# Fitting a minibinder to the helical face of a 2OG-Fe(II) oxygenase

How does a small protein grip a surface where charged and polar side chains mingle with hydrophobic ones? It must cover exposed carbon while leaving each charge either water or a partner. That is the problem posed by this 2OG-Fe(II) oxygenase from Pseudomonadota and a 74-residue minibinder. All structures and outcomes here are model predictions, and none is an experimental measurement.

Target: MKNIKITTNKNNHFIGCWKIEQESLMDEIISYFENNPDKHEFGASGIGEVNKDTKDSIDISIKPKDIKSKKMLVFQKYFGHLNECYWDYLDQYDFIEKKLDNMNIGPFNIQKYNKNGHFKKWHCERESIATSHRVFAWMTYLNDLDSGHTDFLHYDISIKPEKGKTLIWPAEWTHAHRGQEVLENKYIITGWFHFPAISSSNNE

Starting binder: MTDEHREGFELLIYYLNAFKKSTDAKEKREIFKKFRELSDALEAAGADPDRADALFFEIFRHMTMASAKEKQGR

In silico complex, binder last:
Amino acid sequence: MKNIKITTNKNNHFIGCWKIEQESLMDEIISYFENNPDKHEFGASGIGEVNKDTKDSIDISIKPKDIKSKKMLVFQKYFGHLNECYWDYLDQYDFIEKKLDNMNIGPFNIQKYNKNGHFKKWHCERESIATSHRVFAWMTYLNDLDSGHTDFLHYDISIKPEKGKTLIWPAEWTHAHRGQEVLENKYIITGWFHFPAISSSNNE
Amino acid sequence: MTDEHREGFELLIYYLNAFKKSTDAKEKREIFKKFRELSDALEAAGADPDRADALFFEIFRHMTMASAKEKQGR
């Protein structure tokens, strides 16, 4: 991966940005999405509610346990790259590694936005007790677009979709964000780094 | 398969074993980066893709993921 510097008129945005250079891997993830139409669902937001005025997407939800099989090698390779981005994020912000628990990856999504698709409402990933375990969001754009930018409200940042471009940002209200309406198909893979629900239990 | 490809897979196996033996998080990260870069280079060279994929599957099984590897703790 290559680190990408984000420039803004605001200071201290805490948004990590990288390019995963294995672009064929992005195409394989899109192929998985298109080859599994039986797994397609209308995209949900917040506590799992579908509202197309808020978010208009088609999703596949994948659980970490499901990627362990050899047939899911594409996701194992993707998470190899994502982990390298996260390790670089820890090098930039060593307080995270020094003071916070190790992060887990929970269920994650591949999302397709057809033309006029969007997630245009301002939101953050930690909005309630039910989502309080979320520490970071991560996302990779799977294709290039001239539309469908990811906007960050409080930092005056707008990120253009580029194949393999990968973001990591805090789940907090400080990082309220949205997906602009797309003029062409947009594909992303996205999820969270979160506290382990039982990482401090006696079975560690 | 060329001698370079054979040596590449021997080095991948070396990194896999070093990863499994290491108990230091930062050391494990550096070993994984070297493994992944070599794995990518071998795939780009067309060196036995099934073998490269099998070794990647093995190192991935030893990486920290959501609690699937903690049998007595679940």

Each candidate modifies the template, meaning the best design so far. Substituted residues always belong to the binder, and the partners they touch belong to the target.

## Helix 3

We begin with Phe56 to Ile and Glu70 to Asp. Phe56 rests against target Gln76 and Lys77, while Glu70 has no lasting partner. In simulations, this candidate is predicted to bind less favorably than the template and is set aside. The pose moves, Ile56 meets Leu73 and Lys77 but misses Gln76, and Asp70 stays free. The lost ring is a plausible cause, though the substitutions are not separated.

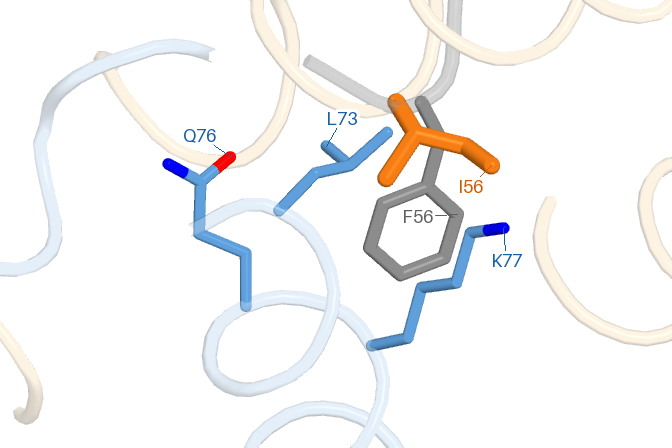
Phe56 to Ile beside target Leu73, Gln76 and Lys77, with the old side chain gray, the new one orange and target residues blue. Here and below, any dashes link polar atoms that lie close in one sampled model; the text follows the consensus of the predictions, so the two can differ.

Next is Arg61 to Gln, where the arginine has no regular partner. Carrying it, the binder is expected to be stronger, and it becomes the template. Gln61 grazes Lys68 and Gln76, and in the adjusted pose binder Glu43 replaces Asp40 in hydrogen bonding to target Gln22. Removing a positive charge near target Lys68 may ease repulsion.

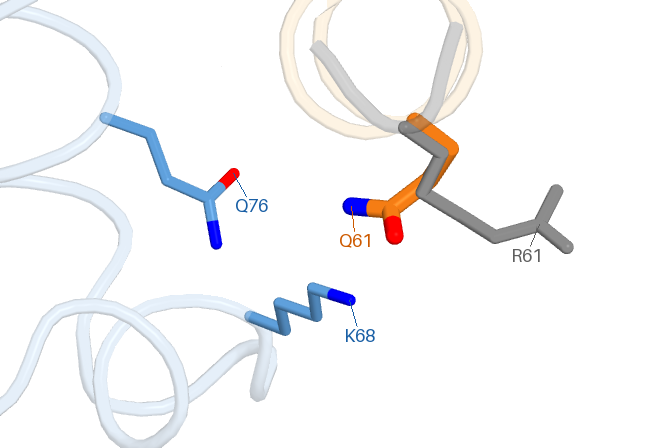
Arg61 to Gln near target Lys68 and Gln76.

## Helices 2 and 4

Glu43 to Asp comes with Ala66 to Gly. Glu43 bonds to Gln22 and Lys77 but lies near the like-charged Glu28; Ala66 sits against Met103, Asn104, Ile105 and Phe193. The pair leaves predicted binding about where it was, so the template stands. Asp43 keeps only the Lys77 salt bridge, and Gly66 forms a backbone hydrogen bond with Met103. Gains and losses may cancel.

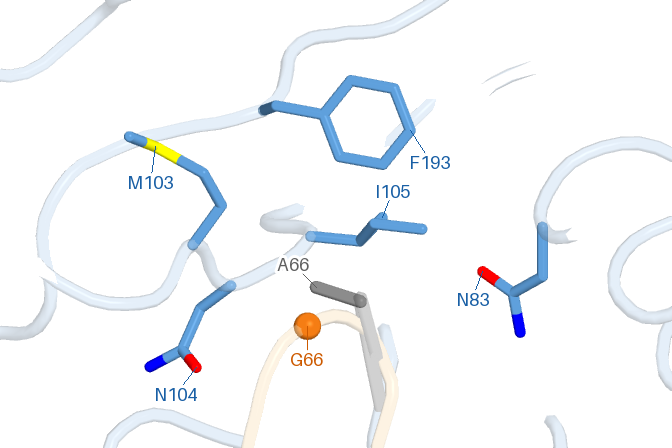
Ala66 to Gly near target Met103, Asn104, Ile105 and Phe193.

Now take Phe32 to Leu with Lys69 to Met. Phe32 covers Gly80, Glu84 and Trp87, whereas Lys69 only brushes Asn102. The simulated complex is far less favorable, and both are dropped. Leu32 retains only Trp87, Met69 finds no partner, and binder Glu43 loses its bridge to target Lys77 as the pose changes. Glycine leaves room on a helix surface that a ring probably fills better than leucine, although position 69 could contribute.

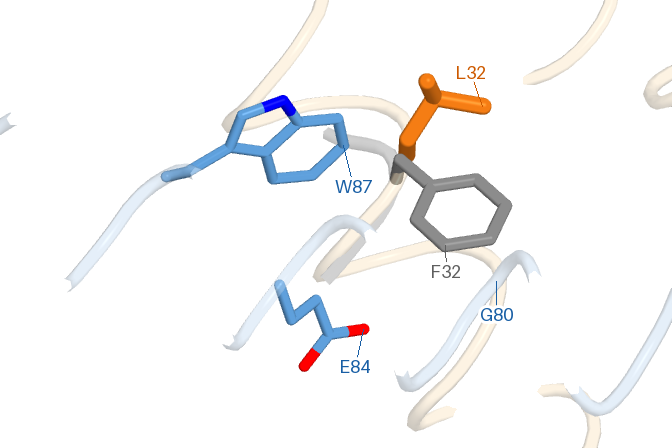
Phe32 to Leu beside target Gly80, Glu84 and Trp87.

Glu70 to Ala removes a charge with no persistent partner. This candidate is expected to be no different a binder from the template, which stays. Ala70 is also unengaged, suggesting that the acid adds little here.

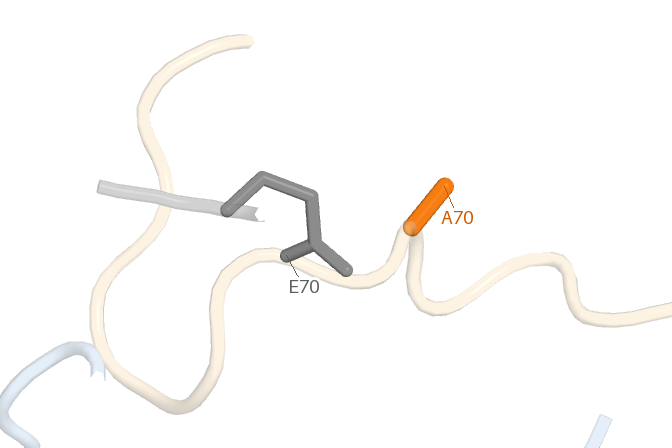
Glu70 to Ala, with the old binder laid onto the new pose and no target residue close enough to draw.

## Where helices 2 and 3 meet the target

Phe56 to Val alters the contact with Gln76 and Lys77 on its own. It shifts predicted binding unfavorably and is discarded. In a changed pose, Val56 reaches only Leu73. Like isoleucine, valine branches close to the backbone and lacks a broad face, so the ring probably matters for spanning these long target side chains.

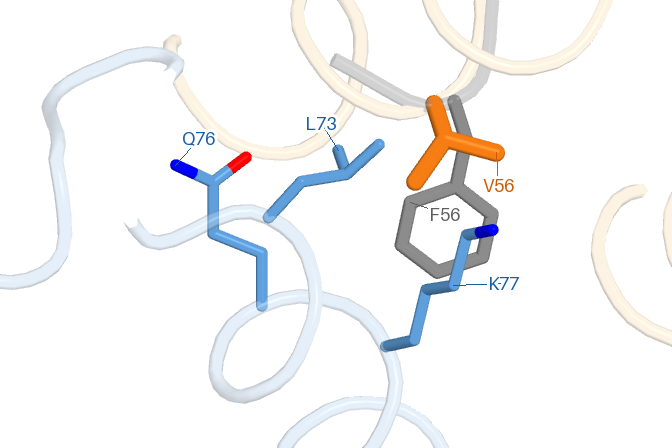
Phe56 to Val beside target Leu73, Gln76 and Lys77.

Ser39 to Phe and Lys71 to Arg change two residues without stable contacts. In simulations, the candidate is predicted to bind more favorably, and both enter the template. Phe39 lies against Lys77, while Arg71 remains free. Binder Asp40 regains target Gln22, and binder Glu43 no longer crowds target Glu28. A ring on lysine's hydrocarbon stem is an attractive explanation, but neither substitution is tested alone.

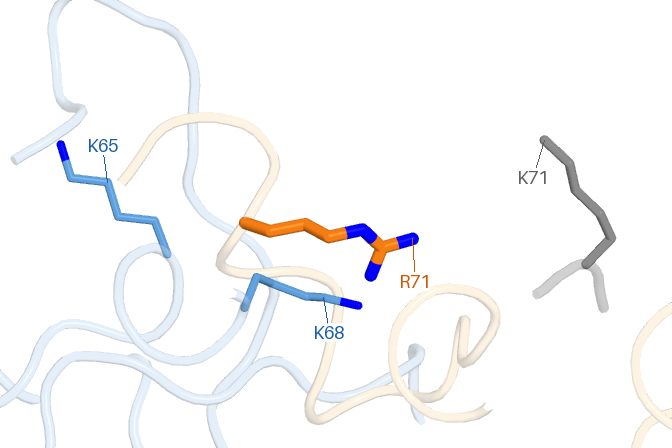
Lys71 to Arg near target Lys65 and Lys68, with the old binder laid onto the new pose.

Asp3 to Glu and Ala25 to Leu also start from residues without partners. The resulting binder is predicted to be about as strong as the template and is not adopted. The pose shifts, but Glu3 stays unengaged and Leu25 merely skims Glu97, presumably burying little surface.

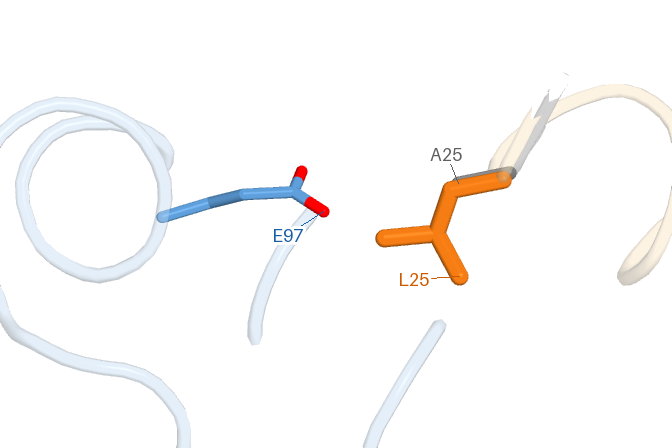
Ala25 to Leu near target Glu97.

## Helix 3 and the periphery

Phe60 to Glu is paired with Arg74 to Met. Phe60 nestles against Ile67, Lys68 and Gln76; Arg74 has no steady partner. Together they shift predicted binding very unfavorably, and neither is kept. The binder resettles with Glu60 touching only Gln76 and Met74 free. The likelier cause is placing a carboxylate, which is costly to strip of water, where a ring covered hydrophobic surface.

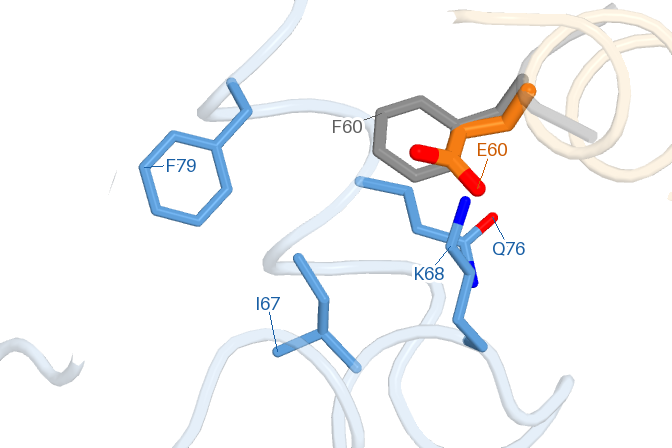
Phe60 to Glu among target Ile67, Lys68, Gln76 and Phe79.

Phe57 to Tyr adds a hydroxyl to the ring lying on Ser69 and Lys70. The modelled complex is about as favorable as the template, which remains. Tyr57 keeps both partners, so the hydroxyl seems to be accommodated without adding much.

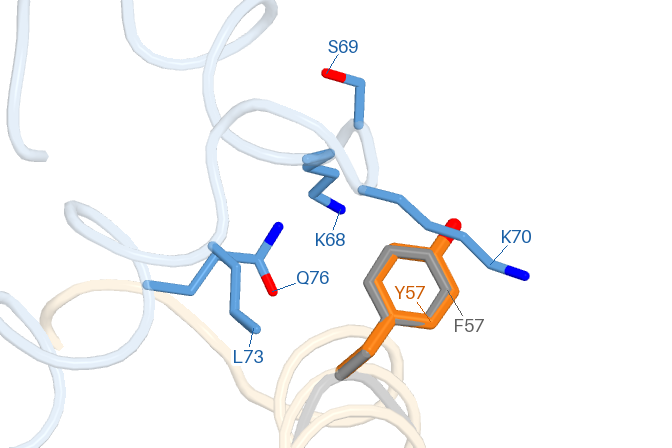
Phe57 to Tyr near target Lys68, Ser69, Lys70, Leu73 and Gln76.

Tyr14 to Glu changes a helix 1 residue outside the interface. The binder is expected to be no stronger or weaker, and the template holds. Glu14 makes no contact either, which likely explains why so drastic a chemical change is tolerated.

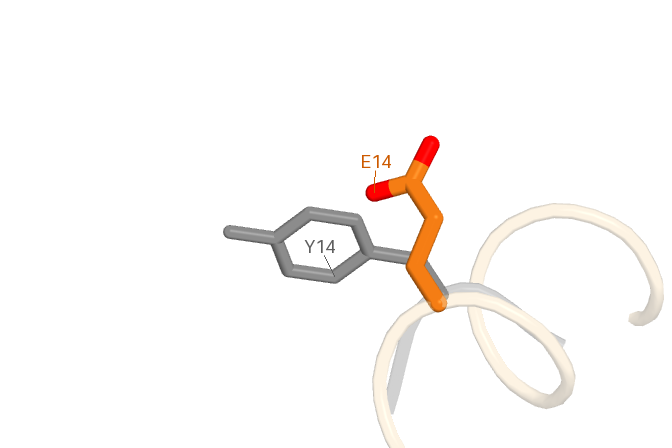
Tyr14 to Glu, with no target residue close enough to draw.

Ala25 to Leu now appears alone, again replacing an alanine with no partner. It leaves predicted binding essentially unchanged and is not retained. As before, the pose moves and Leu25 only grazes Glu97, whose charged tip probably offers leucine little.

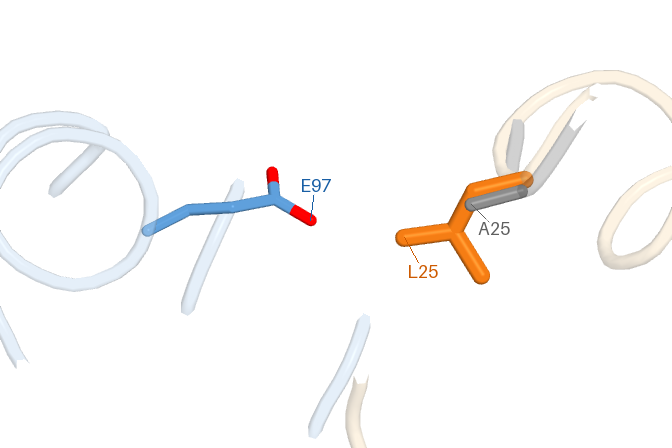
Ala25 to Leu on its own, beside target Glu97.

Glu7 to Arg reverses a charge away from the target, while Phe60 to Tyr modifies the ring on Ile67, Lys68 and Gln76. In simulations, this candidate is predicted to bind about as well as the template, which stays. Arg7 is unengaged, and Tyr60 holds Ile67 and Gln76 but not Lys68. Keeping a ring may preserve what glutamate could not.

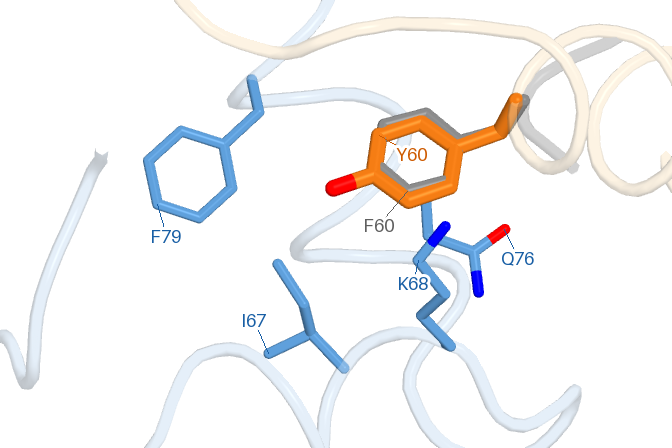
Phe60 to Tyr among target Ile67, Lys68, Gln76 and Phe79.

## The loop, helix 4 and the edges of helix 2

Phe60 to Tyr returns with Ala66 to Pro, whose alanine now rests on Met103. With both, the binder is expected to be comparable to the template, and neither carries forward. Tyr60 keeps only Gln76 of the three original partners, and Pro66 lightly touches Met103 and Asn104. The contacts do not explain why this thinner packing costs so little.

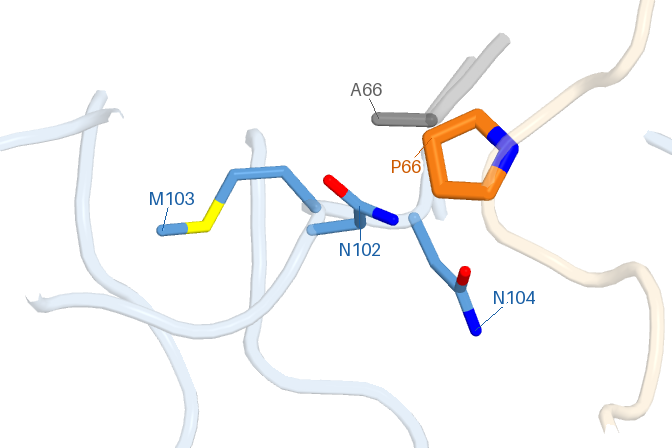
Ala66 to Pro near target Asn102, Met103 and Asn104.

Glu43 to Ile and Met65 to Leu alter a salt bridge to Lys77 and a loop contact with Asn83. Predicted binding stays roughly level, so the template is unchanged. Ile43 has no partner, and Leu65 turns to Ile67. The bridge may be dispensable because binder Asp53 also pairs with target Lys77, or the new packing may compensate.

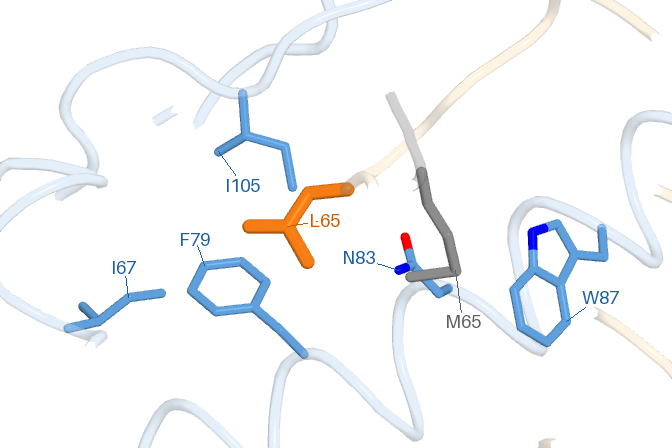
Met65 to Leu among target Ile67, Phe79, Asn83, Trp87 and Ile105.

Consider Phe56 to Pro with Glu70 to Tyr. In this template, Phe56 spans Leu73, Gln76 and Lys77, and Glu70 leans on Pro64. The candidate is predicted to bind far less favorably and is dropped. No reliable arrangement of the complex emerges, so new contacts cannot be assigned. Proline removes the ring and probably disrupts helix 3, though the bulky tyrosine may share responsibility.

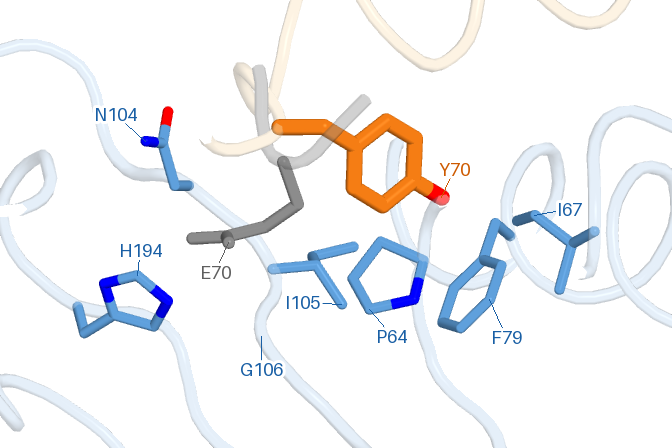
Glu70 to Tyr near target Pro64, Ile67, Asn104, Ile105 and His194.

Lys33 to Arg and Arg74 to Lys both conserve charge. Lys33 lies along Glu84, and Arg74 is free. This binder is expected to be about as strong as the template, which is retained. Arg33 forms a salt bridge with Glu84, while Lys74 has no partner. The bridge may add little because binder Arg36 already pairs with that glutamate.

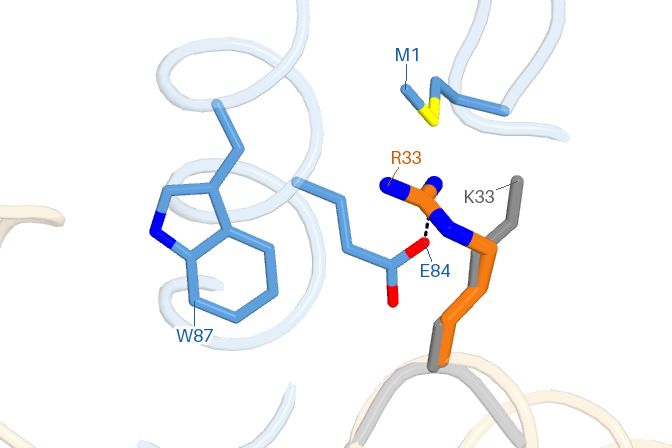
Lys33 to Arg near target Met1, Glu84 and Trp87.

## What the site asks of a binder

The best design carries Arg61 to Gln, Ser39 to Phe and Lys71 to Arg. Its predicted binding is far better than that of the start, and its interface is modelled with confidence. In this complex, binder Gln61 hydrogen bonds to the backbone of target Lys68.

Final binder: MTDEHREGFELLIYYLNAFKKSTDAKEKREIFKKFRELFDALEAAGADPDRADALFFEIFQHMTMASAKERQGR

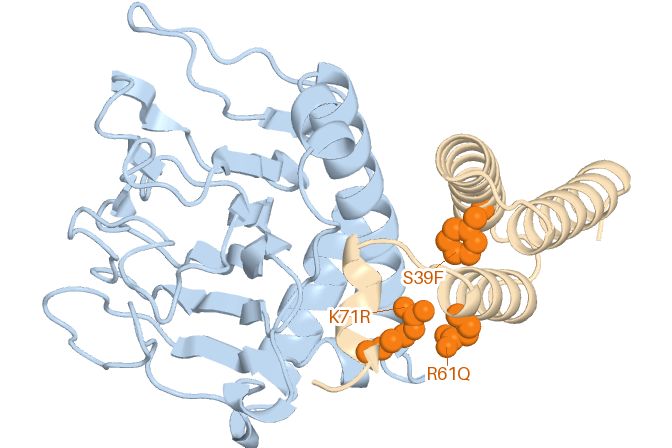
The whole final complex, with the target pale blue, the binder pale orange and side chains that differ from the start as orange spheres.

The predictions favor aromatic rings along binder helices 2 and 3: Phe32 on target Gly80 and Trp87, Phe56 across Leu73, Gln76 and Lys77, and Phe60 against Ile67, Lys68 and Gln76. Only position 56 has a loss isolated by a single substitution. Tyrosine appears acceptable at 57 and 60. Neutral glutamine is preferred to arginine at 61, and Phe39 on target Lys77 is favored in company with Arg71.

Around these rings, the modelled interface pairs binder Arg29 and Arg36 with target Glu97 and Glu84, binder Asp53 with target Lys77, and binder Asp40 with target Gln22, though these binder residues are never varied. Binder positions 33, 43, 65 and 66 seem more forgiving, and the helix 1 changes offer no predicted gain. Above all, the predictions argue against smaller aliphatic side chains at 32 or 56, a negative charge at 60, and proline in the middle of helix 3.